# Designing a nanobody against a Lysobacter CHC2 zinc finger domain-containing protein

Target, a CHC2 zinc finger domain-containing protein from Lysobacter (possibly one domain of it): MLPEPQSYFGQRVIGLRKPNAAGWAQGQCPFHRDLGAAFRVNLKWERPWWHCHGSPSCGSGGMVDFHSRLYGLTFEEAVAELLQGAA

Starting nanobody, numbered sequentially along the chain: QVQLVESGGRLVQTGGSLRLSCAASGDIRRVALLGWFRQAPGKEREFVAAIIRNTGNTYYADSVAGRFTISRDNAKNTVALQMNSLKPEDTAIYYCAANREVRYSDEYDYWGQGTQVTVSS

Predicted starting complex, target first:
């Protein structure tokens, strides 16, 4: 079972705000030098989806893609860690 | 388990510079954040600087911004803190710390033993 999204991203994205009515939360992107709140994630969808609004953008993806990129893991390694509740 | 060993702390004059180093070993693939904290006598341990191991993003406490620079060498699993324009209030034991999550709090998963930095007037 994948981690609960708000807790997961809140522990890994500095300054992550509460989601708005449409489910979008914003915070400081961990993938580039972000002095604003370029990181956006939808926390109310069944599968969380994030996007970096930086210039240039760091990309987008799901929780597995975020985990893989943050820790430098393969997709398969990130899946295994997330399903075991390790994060 | 992750082991952290600091080095480089010593006595320096006000206005001087010092470079601290921290060697990390063990299961570092699960470490998101490496950082430095400090504790002066009679005070609580406070955040100094941190770097995301894989991406290189850096974060600094306001009190050290512009004077200190954190860097890492992933090939050697080391993190360094270059401290310039040192002041007596920088006197403290400096701790290397590592965390599996990304946050400023002092609840990191792993800690070194500390290295003493003393800045004389």
């Amino acid at each position: 079972m994948l981690p609960e999204p708000q807790s997961y991203f809140g522990q890994r994205v500095i300054g992550l705000r509460k989601p708005n009515a449409a489910g979008w939360a914003q915070g400081q992107c961990p993938f580039h030098r972000d002095l604003g709140a370029a990181f956006r994630v939808n926390l109310k969808w069944e599968r969380p989806w994030w996007h970096c609004h930086g210039s240039p953008s760091c990309g987008s993806g799901g929780m597995v893609d975020f985990h893989s990129r943050l820790y430098g893991l393969t997709f398969e390694e990130a899946v295994a860690e997330l399903l075991q509740g390790a994060a | 388990q992750v082991q952290l060993v600091e080095s480089g702390g010593r006595l320096v004059q006000t206005g001087g510079s010092l470079r601290l180093s921290c060697a990390a070993s063990g299961d570092i693939r699960r470490v998101a954040l490496l950082g430095w904290f400090r504790q002066a006598p009679g005070k609580e341990r406070e955040f100094v600087a941190a770097i995301i191991r894989n991406t290189g993003n850096t974060y600094y406490a306001d009190s050290v911004a512009g004077r200190f620079t954190i860097s890492r060498d992933n090939a050697k699993n080391t993190v360094a803190l270059q401290m310039n324009s040192l002041k007596p209030e920088d006197t403290a034991i400096y701790y290397c710390a590592a965390n599996r999550e990304v946050r400023y709090s002092d609840e990191y998963d792993y800690w070194g033993q500390g290295t003493q930095v003393t800045v004389s007037s």

All structures and binding outcomes here are computed predictions, with nothing measured.

## 1. R29N

Might the R29N variant be expected to bind the target more poorly?

Result: Yes, poorer binding is expected. In the binder's CDR1, R29 forms a salt bridge with target E77 and a hydrogen bond to the backbone of target G72. Asparagine is shorter and uncharged, so it probably cannot replace these links. The variant has no reliable placement on the target, and R29 stays.

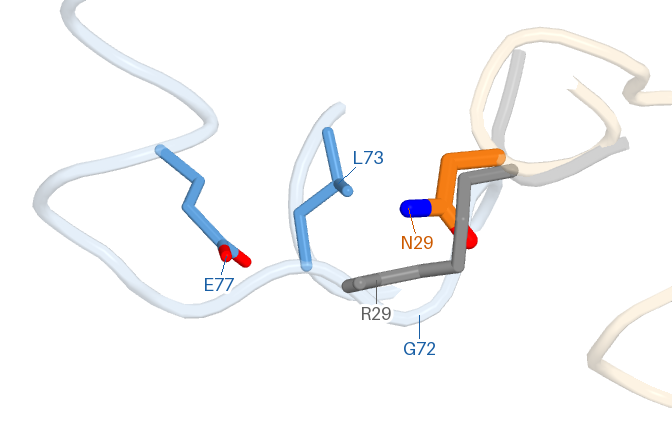
R29N beside target G72, L73 and E77, with the old side chain gray, the new one orange and target residues blue. Dashes in these pictures mark polar contacts in a single prediction; the text goes by what most predictions agree on, which may be fewer bonds.

## 2. A32S + I52L + T55Y

How does A32S + I52L + T55Y compare in affinity with the best design so far?

Result: It is predicted to fall far short. Binder A32 rests against target Y71. In CDR2, I52 packs against target P30 and L70, while T55 touches target F31 and hydrogen-bonds to the P30 backbone. Added polarity, shifted branching or a bulky ring could each upset this fit, but the new geometry is too uncertain to say which. The swaps are dropped.

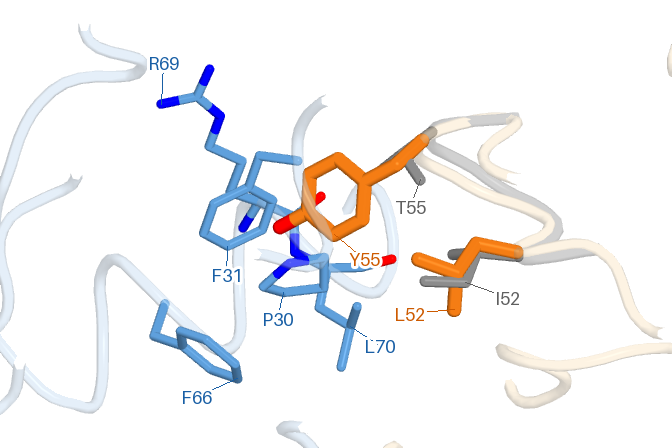
T55Y and I52L, overlaid on the earlier pose, near target P30, F31 and L70.

## 3. A32W + T55M + T58D

Does A32W + T55M + T58D strengthen the binder's hold on the target?

Result: No, predicted binding gets much weaker. Tryptophan may crowd the spot where alanine meets target Y71, and methionine lacks threonine's hydroxyl for bonding to the target P30 backbone. Binder T58 only grazes target R33. With no dependable model of the complex, the loss cannot be assigned to one swap, and none is kept.

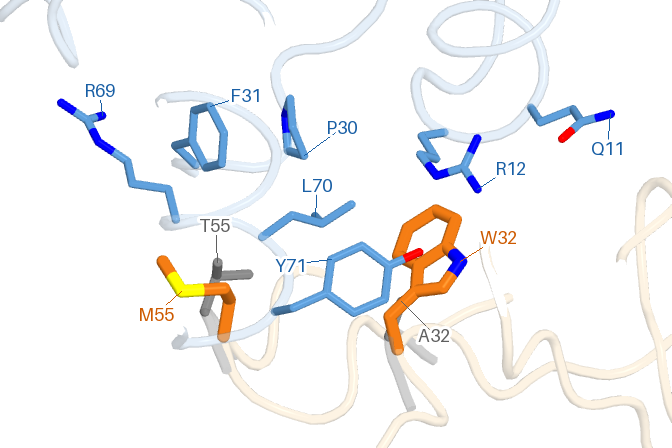
A32W and T55M near target P30, F31, L70 and Y71.

## 4. E101S

Would E101S bind more weakly than the best design so far, or more strongly?

Result: Probably neither; predicted binding is roughly equal. At this CDR3 position, serine lies against target Q11 just as glutamate does, suggesting that the negative charge is dispensable. Binder R103 gains contact with target Q11 and a hydrogen bond to the G10 backbone. Meanwhile, binder I52 loses its packing with target L70, and binder N57 with target P30 and H32. These changes may cancel, and E101 stays.

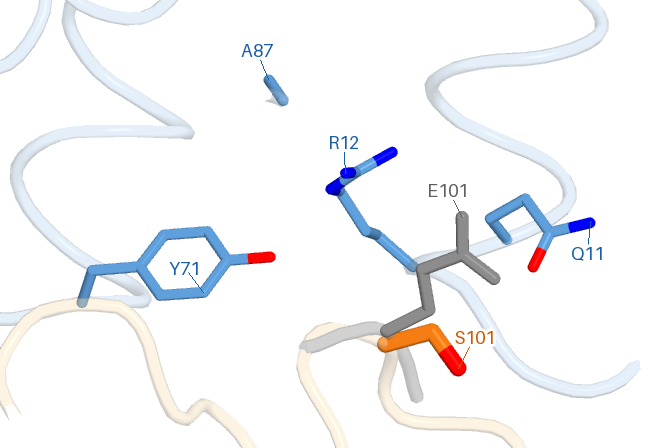
E101S near target Q11, R12 and Y71.

## 5. R30Y + Y59L

What would you expect from applying R30Y + Y59L to the binder?

Result: Expect much weaker binding. Binder R30 lies along target E81 and forms a salt bridge with it, which neutral tyrosine cannot do. Binder Y59, in CDR2, covers target I14; leucine remains hydrophobic but lacks the broad ring. Either loss could matter, and the variant finds no convincing pose. Both swaps are discarded.

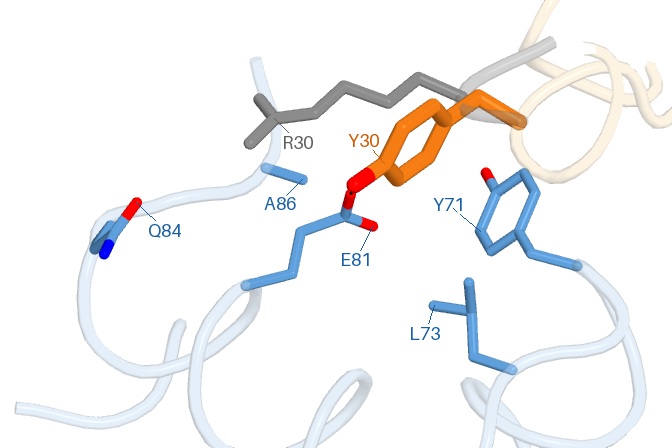
R30Y near target Y71, L73 and E81.

## 6. I52L + V102Y

In what direction, if any, would I52L + V102Y move binding?

Result: Sharply downward, according to the prediction. Binder V102 in CDR3 nestles among target R12, I14 and L70, and its backbone hydrogen-bonds to that of target Q11. Tyrosine may be too large to preserve this close approach. Leucine at 52 also reshapes the side chain facing target P30 and L70. The new contacts are unresolved, and neither swap is retained.

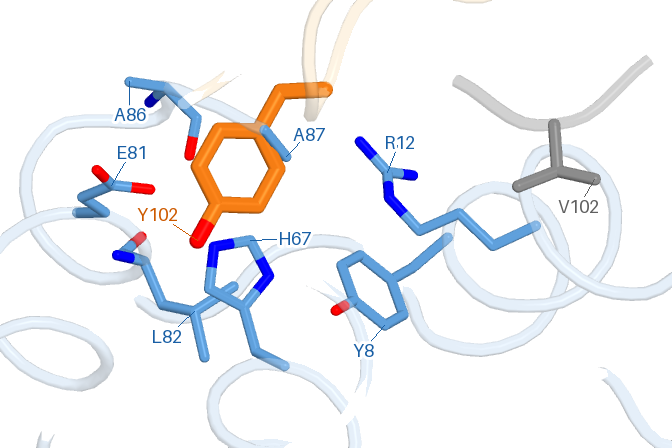
V102Y, overlaid on the earlier pose, near target Y8, R12 and H67.

## 7. R30G + N57D + Y59R

Might R30G + N57D + Y59R be expected to weaken binding?

Result: Yes, far poorer binding is expected. Glycine removes the salt bridge to target E81. Binder N57 hydrogen-bonds to the backbone of target C29, P30 and H32, and aspartate cannot donate such bonds as an amide can. Arginine at 59 puts a charge where a ring meets target I14. No trustworthy pose emerges, and all three are dropped.

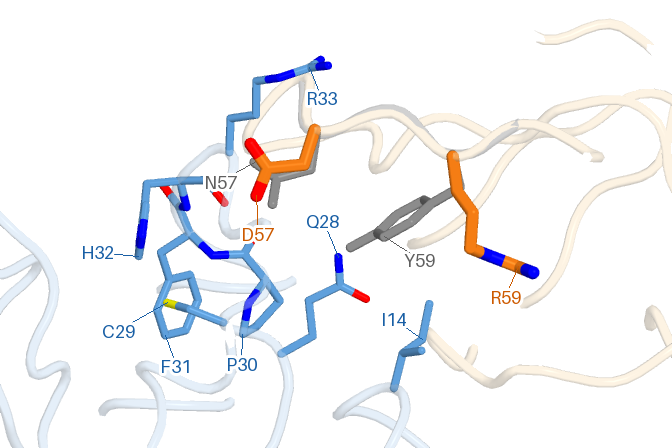
N57D and Y59R, overlaid on the earlier pose, near target I14, C29, P30 and H32.

## 8. Y59R

How does Y59R alone compare in affinity with the best design so far?

Result: It falls short in the prediction. Although the variant's placement is uncertain, a flexible, charged arginine plausibly covers hydrophobic target I14 less well than tyrosine. The loss is smaller than in variant 7, suggesting that R30G, N57D or both add harm there. Y59 stays.

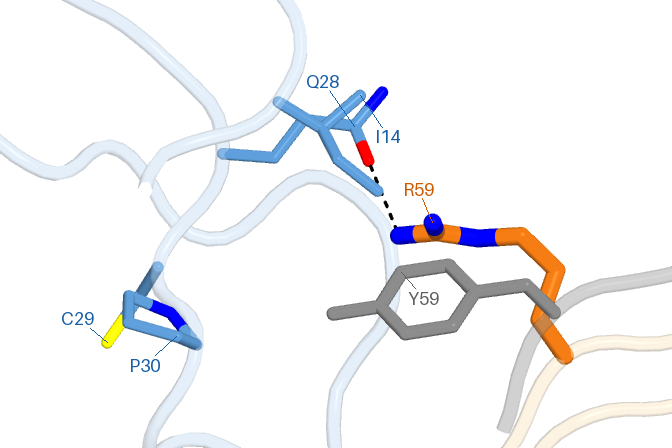
Y59R near target I14, Q28 and P30.

## 9. I52P + T55L + Y104N

Does I52P + T55L + Y104N strengthen the binder's hold?

Result: No, modelled binding gets far weaker. Proline constrains the CDR2 backbone where isoleucine meets target P30 and L70. Leucine at 55 cannot supply threonine's hydrogen bond, and asparagine at 104 shortens a CDR3 side chain resting on target I14. The complex is too uncertain to separate these effects, and the swaps are set aside.

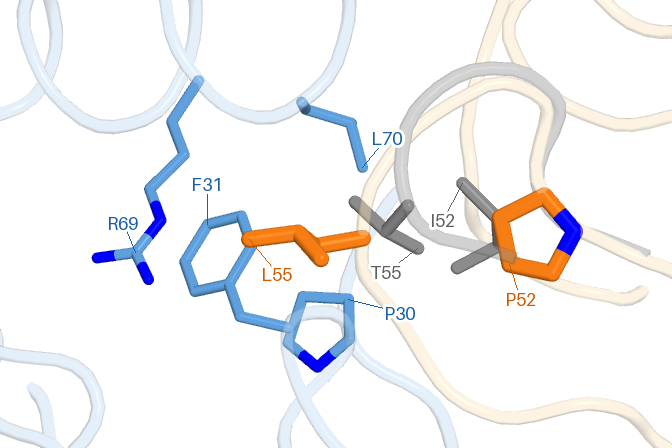
T55L and I52P, overlaid on the earlier pose, near target P30, F31 and L70.

## 10. N54R

Would N54R bind more weakly than the best design so far, or more strongly?

Result: Much more weakly, the prediction suggests. Binder N54 in CDR2 hydrogen-bonds to the backbone of target R69 and sits against Y71, at the end of a helix. A short amide seems well matched to that spacing. Arginine is longer and brings positive charge near target R69, which may explain why no credible pose is found. N54 stays.

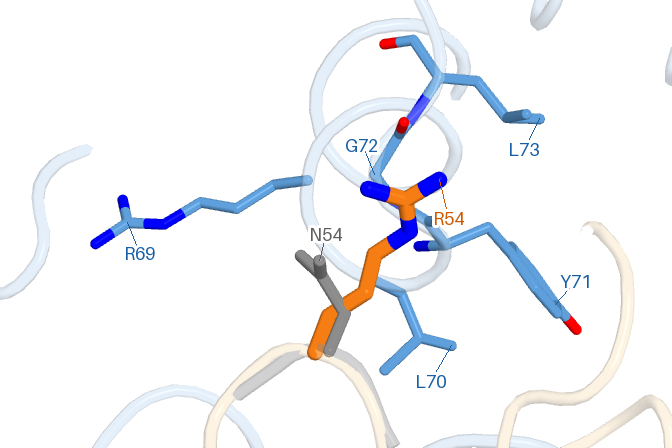
N54R, overlaid on the earlier pose, near target R69, L70, Y71 and G72.

## 11. Y59F + R100Y

What would you expect from Y59F + R100Y?

Result: Expect weaker binding. Phenylalanine keeps the ring that meets target I14, losing only a hydroxyl. Binder R100 in CDR3 bonds to target Y71 through its backbone, which tyrosine could also do in principle. The old contacts therefore do not explain the loss, and the new ones are uncertain. Neither swap is kept.

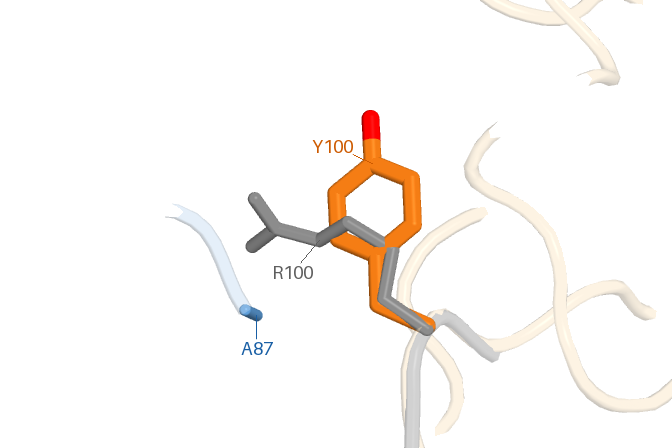
R100Y near target A87.

## 12. V31A + R53P + T58I

In what direction, if any, would V31A + R53P + T58I move binding?

Result: Steeply downward, as modelled. Binder V31 and T58 only brush target Y71 and R33, respectively, but binder R53 hydrogen-bonds to the Y71 backbone. Proline cannot donate that bond and may distort CDR2. It is a plausible cause, though untested alone and without a reliable pose to inspect. All three are dropped.

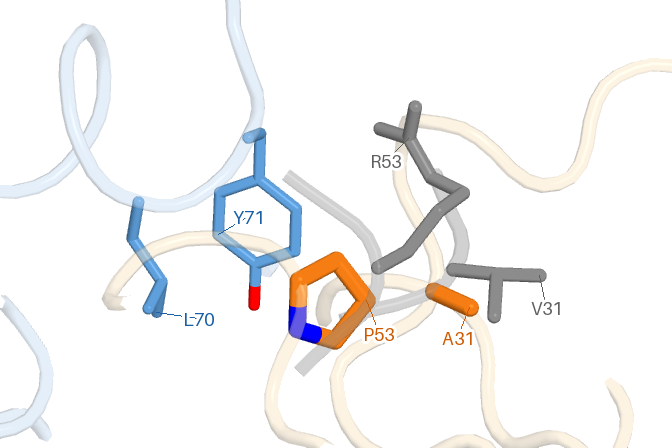
R53P and V31A, overlaid on the earlier pose, near target L70 and Y71.

## 13. V31K + R100V

Might V31K + R100V be expected to bind more poorly?

Result: Yes, much poorer binding is expected. Lysine introduces a charge at a position only skimming target Y71. Valine at 100 branches close to the backbone that bonds to the same tyrosine. Either might disturb the loops, but this is speculative without a settled pose. The starting design remains the best so far.

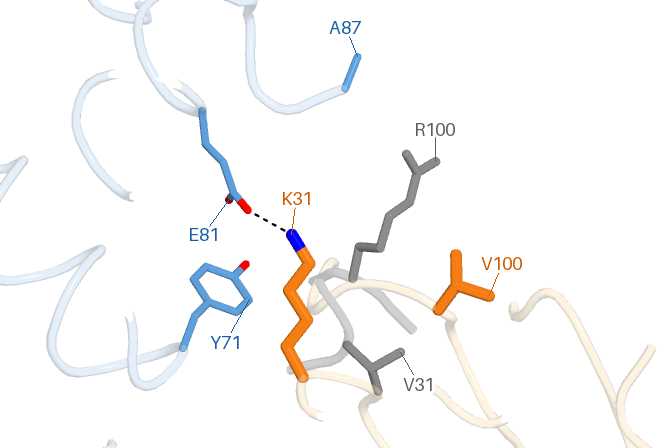
V31K and R100V near target Y71, E81 and A87.

## 14. Y104K

How does Y104K compare in affinity with the best design so far?

Result: It is predicted to outperform that design. Lysine lies against target I14, as tyrosine does before the swap. Its hydrocarbon stem can presumably provide the packing while its charged tip stays in water. A ring seems unnecessary here, although the contacts alone do not explain the gain. Y104K is carried forward.

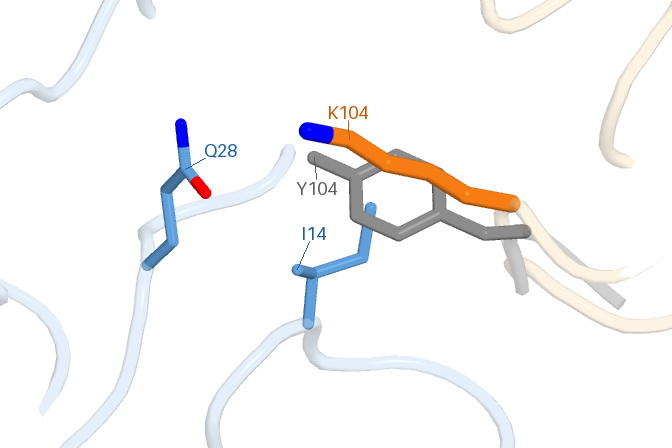
Y104K near target I14 and Q28.

## 15. N57A + E101V

Does N57A + E101V strengthen the binder's hold?

Result: Yes, it strengthens predicted binding. In the best design so far, binder N57 touches target P30 and hydrogen-bonds to the backbone of C29 and H32. Alanine gives up those bonds and packs against target P30, F31 and H32. Valine at 101 keeps glutamate's contact with target Q11.

Elsewhere, binder framework residue Y60 gains contact with target R33, while binder I52 loses target P30. A small nonpolar group may let CDR2 settle more comfortably on this target loop, but neither swap is tested alone. Both are carried forward.

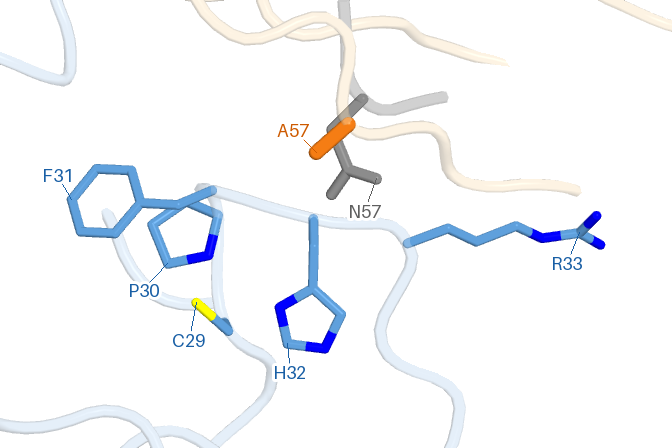
N57A near target C29, P30, F31, H32 and R33.

## 16. R53H + N54D + R100S

Would R53H + N54D + R100S bind more weakly than the best design so far, or more strongly?

Result: Far more weakly, by prediction. All three positions gather around target Y71. Histidine may not reach its backbone as binder R53 does. Aspartate lacks the donor with which binder N54 bonds to the target R69 backbone, and serine at 100 might alter how CDR3 presents its own backbone. The binder's placement becomes uncertain, and the swaps are discarded.

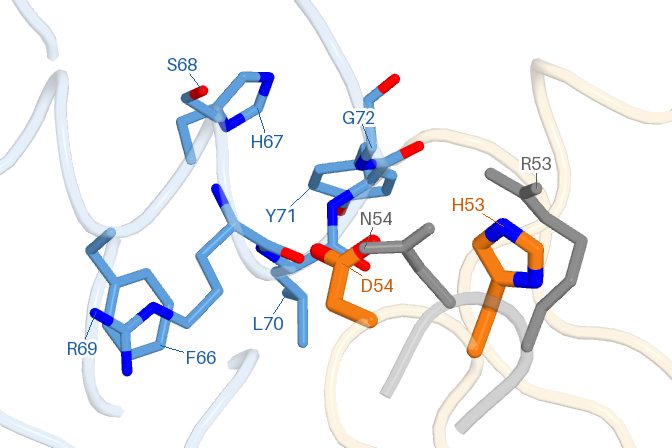
N54D and R53H, overlaid on the earlier pose, near target R69, Y71 and G72.

## 17. I28L + V31I + V101Y

What would you expect from I28L + V31I + V101Y?

Result: Expect stronger binding. Binder position 28 has no consistent target contact before or after, and position 31 still only grazes target Y71. Tyrosine at 101 retains the contact with target Q11 and adds R12. Its broad ring may suit these long polar side chains, though the CDR1 swaps could contribute by shaping their loop. All three are carried forward.

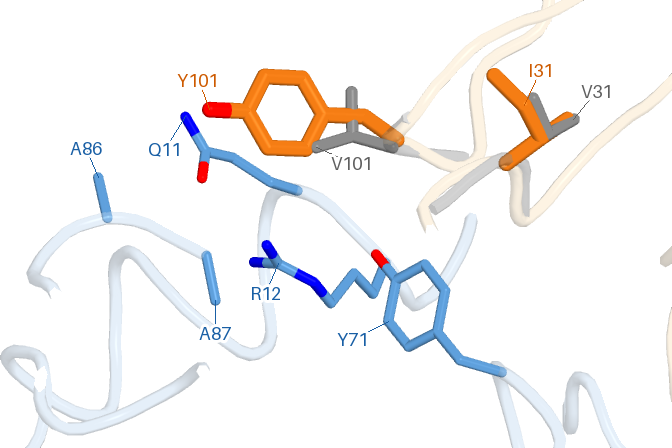
V101Y and V31I near target Q11, R12 and Y71.

## 18. I31V + T55G + V102G

In what direction, if any, would I31V + T55G + V102G move binding?

Result: Far downward, in the prediction. I31V restores the original residue at a marginal contact. The glycines remove the side chains meeting target P30 and F31 at position 55, and target R12, I14 and L70 at position 102. Lost contacts and floppier loops could both explain the lack of a convincing pose. None of these swaps is kept.

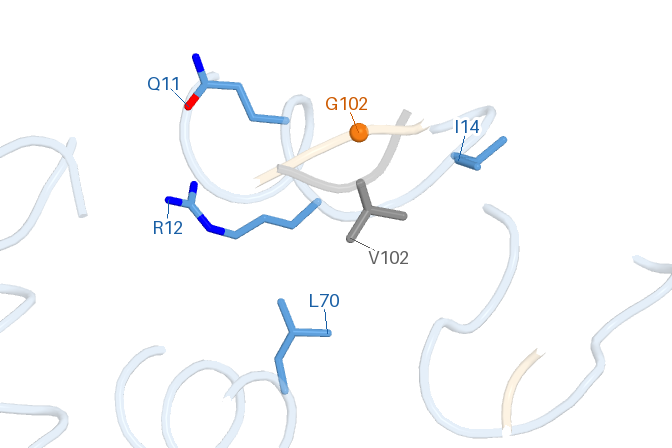
V102G, overlaid on the earlier pose, near target Q11, R12, I14 and L70.

## The best design

Variant 17 is the best overall, differing from the start by I28L + V31I + N57A + E101Y + Y104K. Its interface is modelled with confidence, and its predicted binding is far better than the starting design's.

Final sequence: QVQLVESGGRLVQTGGSLRLSCAASGDLRRIALLGWFRQAPGKEREFVAAIIRNTGATYYADSVAGRFTISRDNAKNTVALQMNSLKPEDTAIYYCAANRYVRKSDEYDYWGQGTQVTVSS

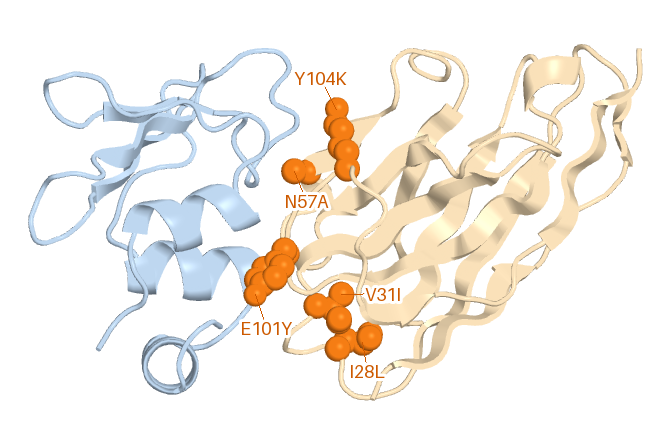
The whole final complex, with the target pale blue, the binder pale orange and side chains that differ from the start shown as orange spheres.

## What this target wants from a binder

The predictions favor compact hydrophobic side chains around target L70 and Y71: alanine at binder 32, isoleucine at 52 and valine at 102, which also meets target R12 and I14. They favor hydrogen-bond donors facing the target's backbone, with binder R53 reaching Y71, N54 reaching R69 and T55 reaching P30. The backbones of binder R100 and V102 add bonds to target Y71 and Q11.

Around this core, they favor binder R30 paired with target E81, Y59 over target I14 and Q28, and a small alanine at 57 against target P30 and H32. Binder Y60 meets target R33. Position 101 accepts varied side chains, with tyrosine covering target Q11 and R12 in the best design, and lysine is preferred to tyrosine at 104.

The clearest swaps to avoid are N54R, Y59R and R29N, each predicted to weaken binding alone, although R29 is not among the final design's contacts. Variants changing binder 30, 32, 52, 53, 55, 100 or 102 also fare poorly, but always with other swaps, so the case for preserving each of these is less certain.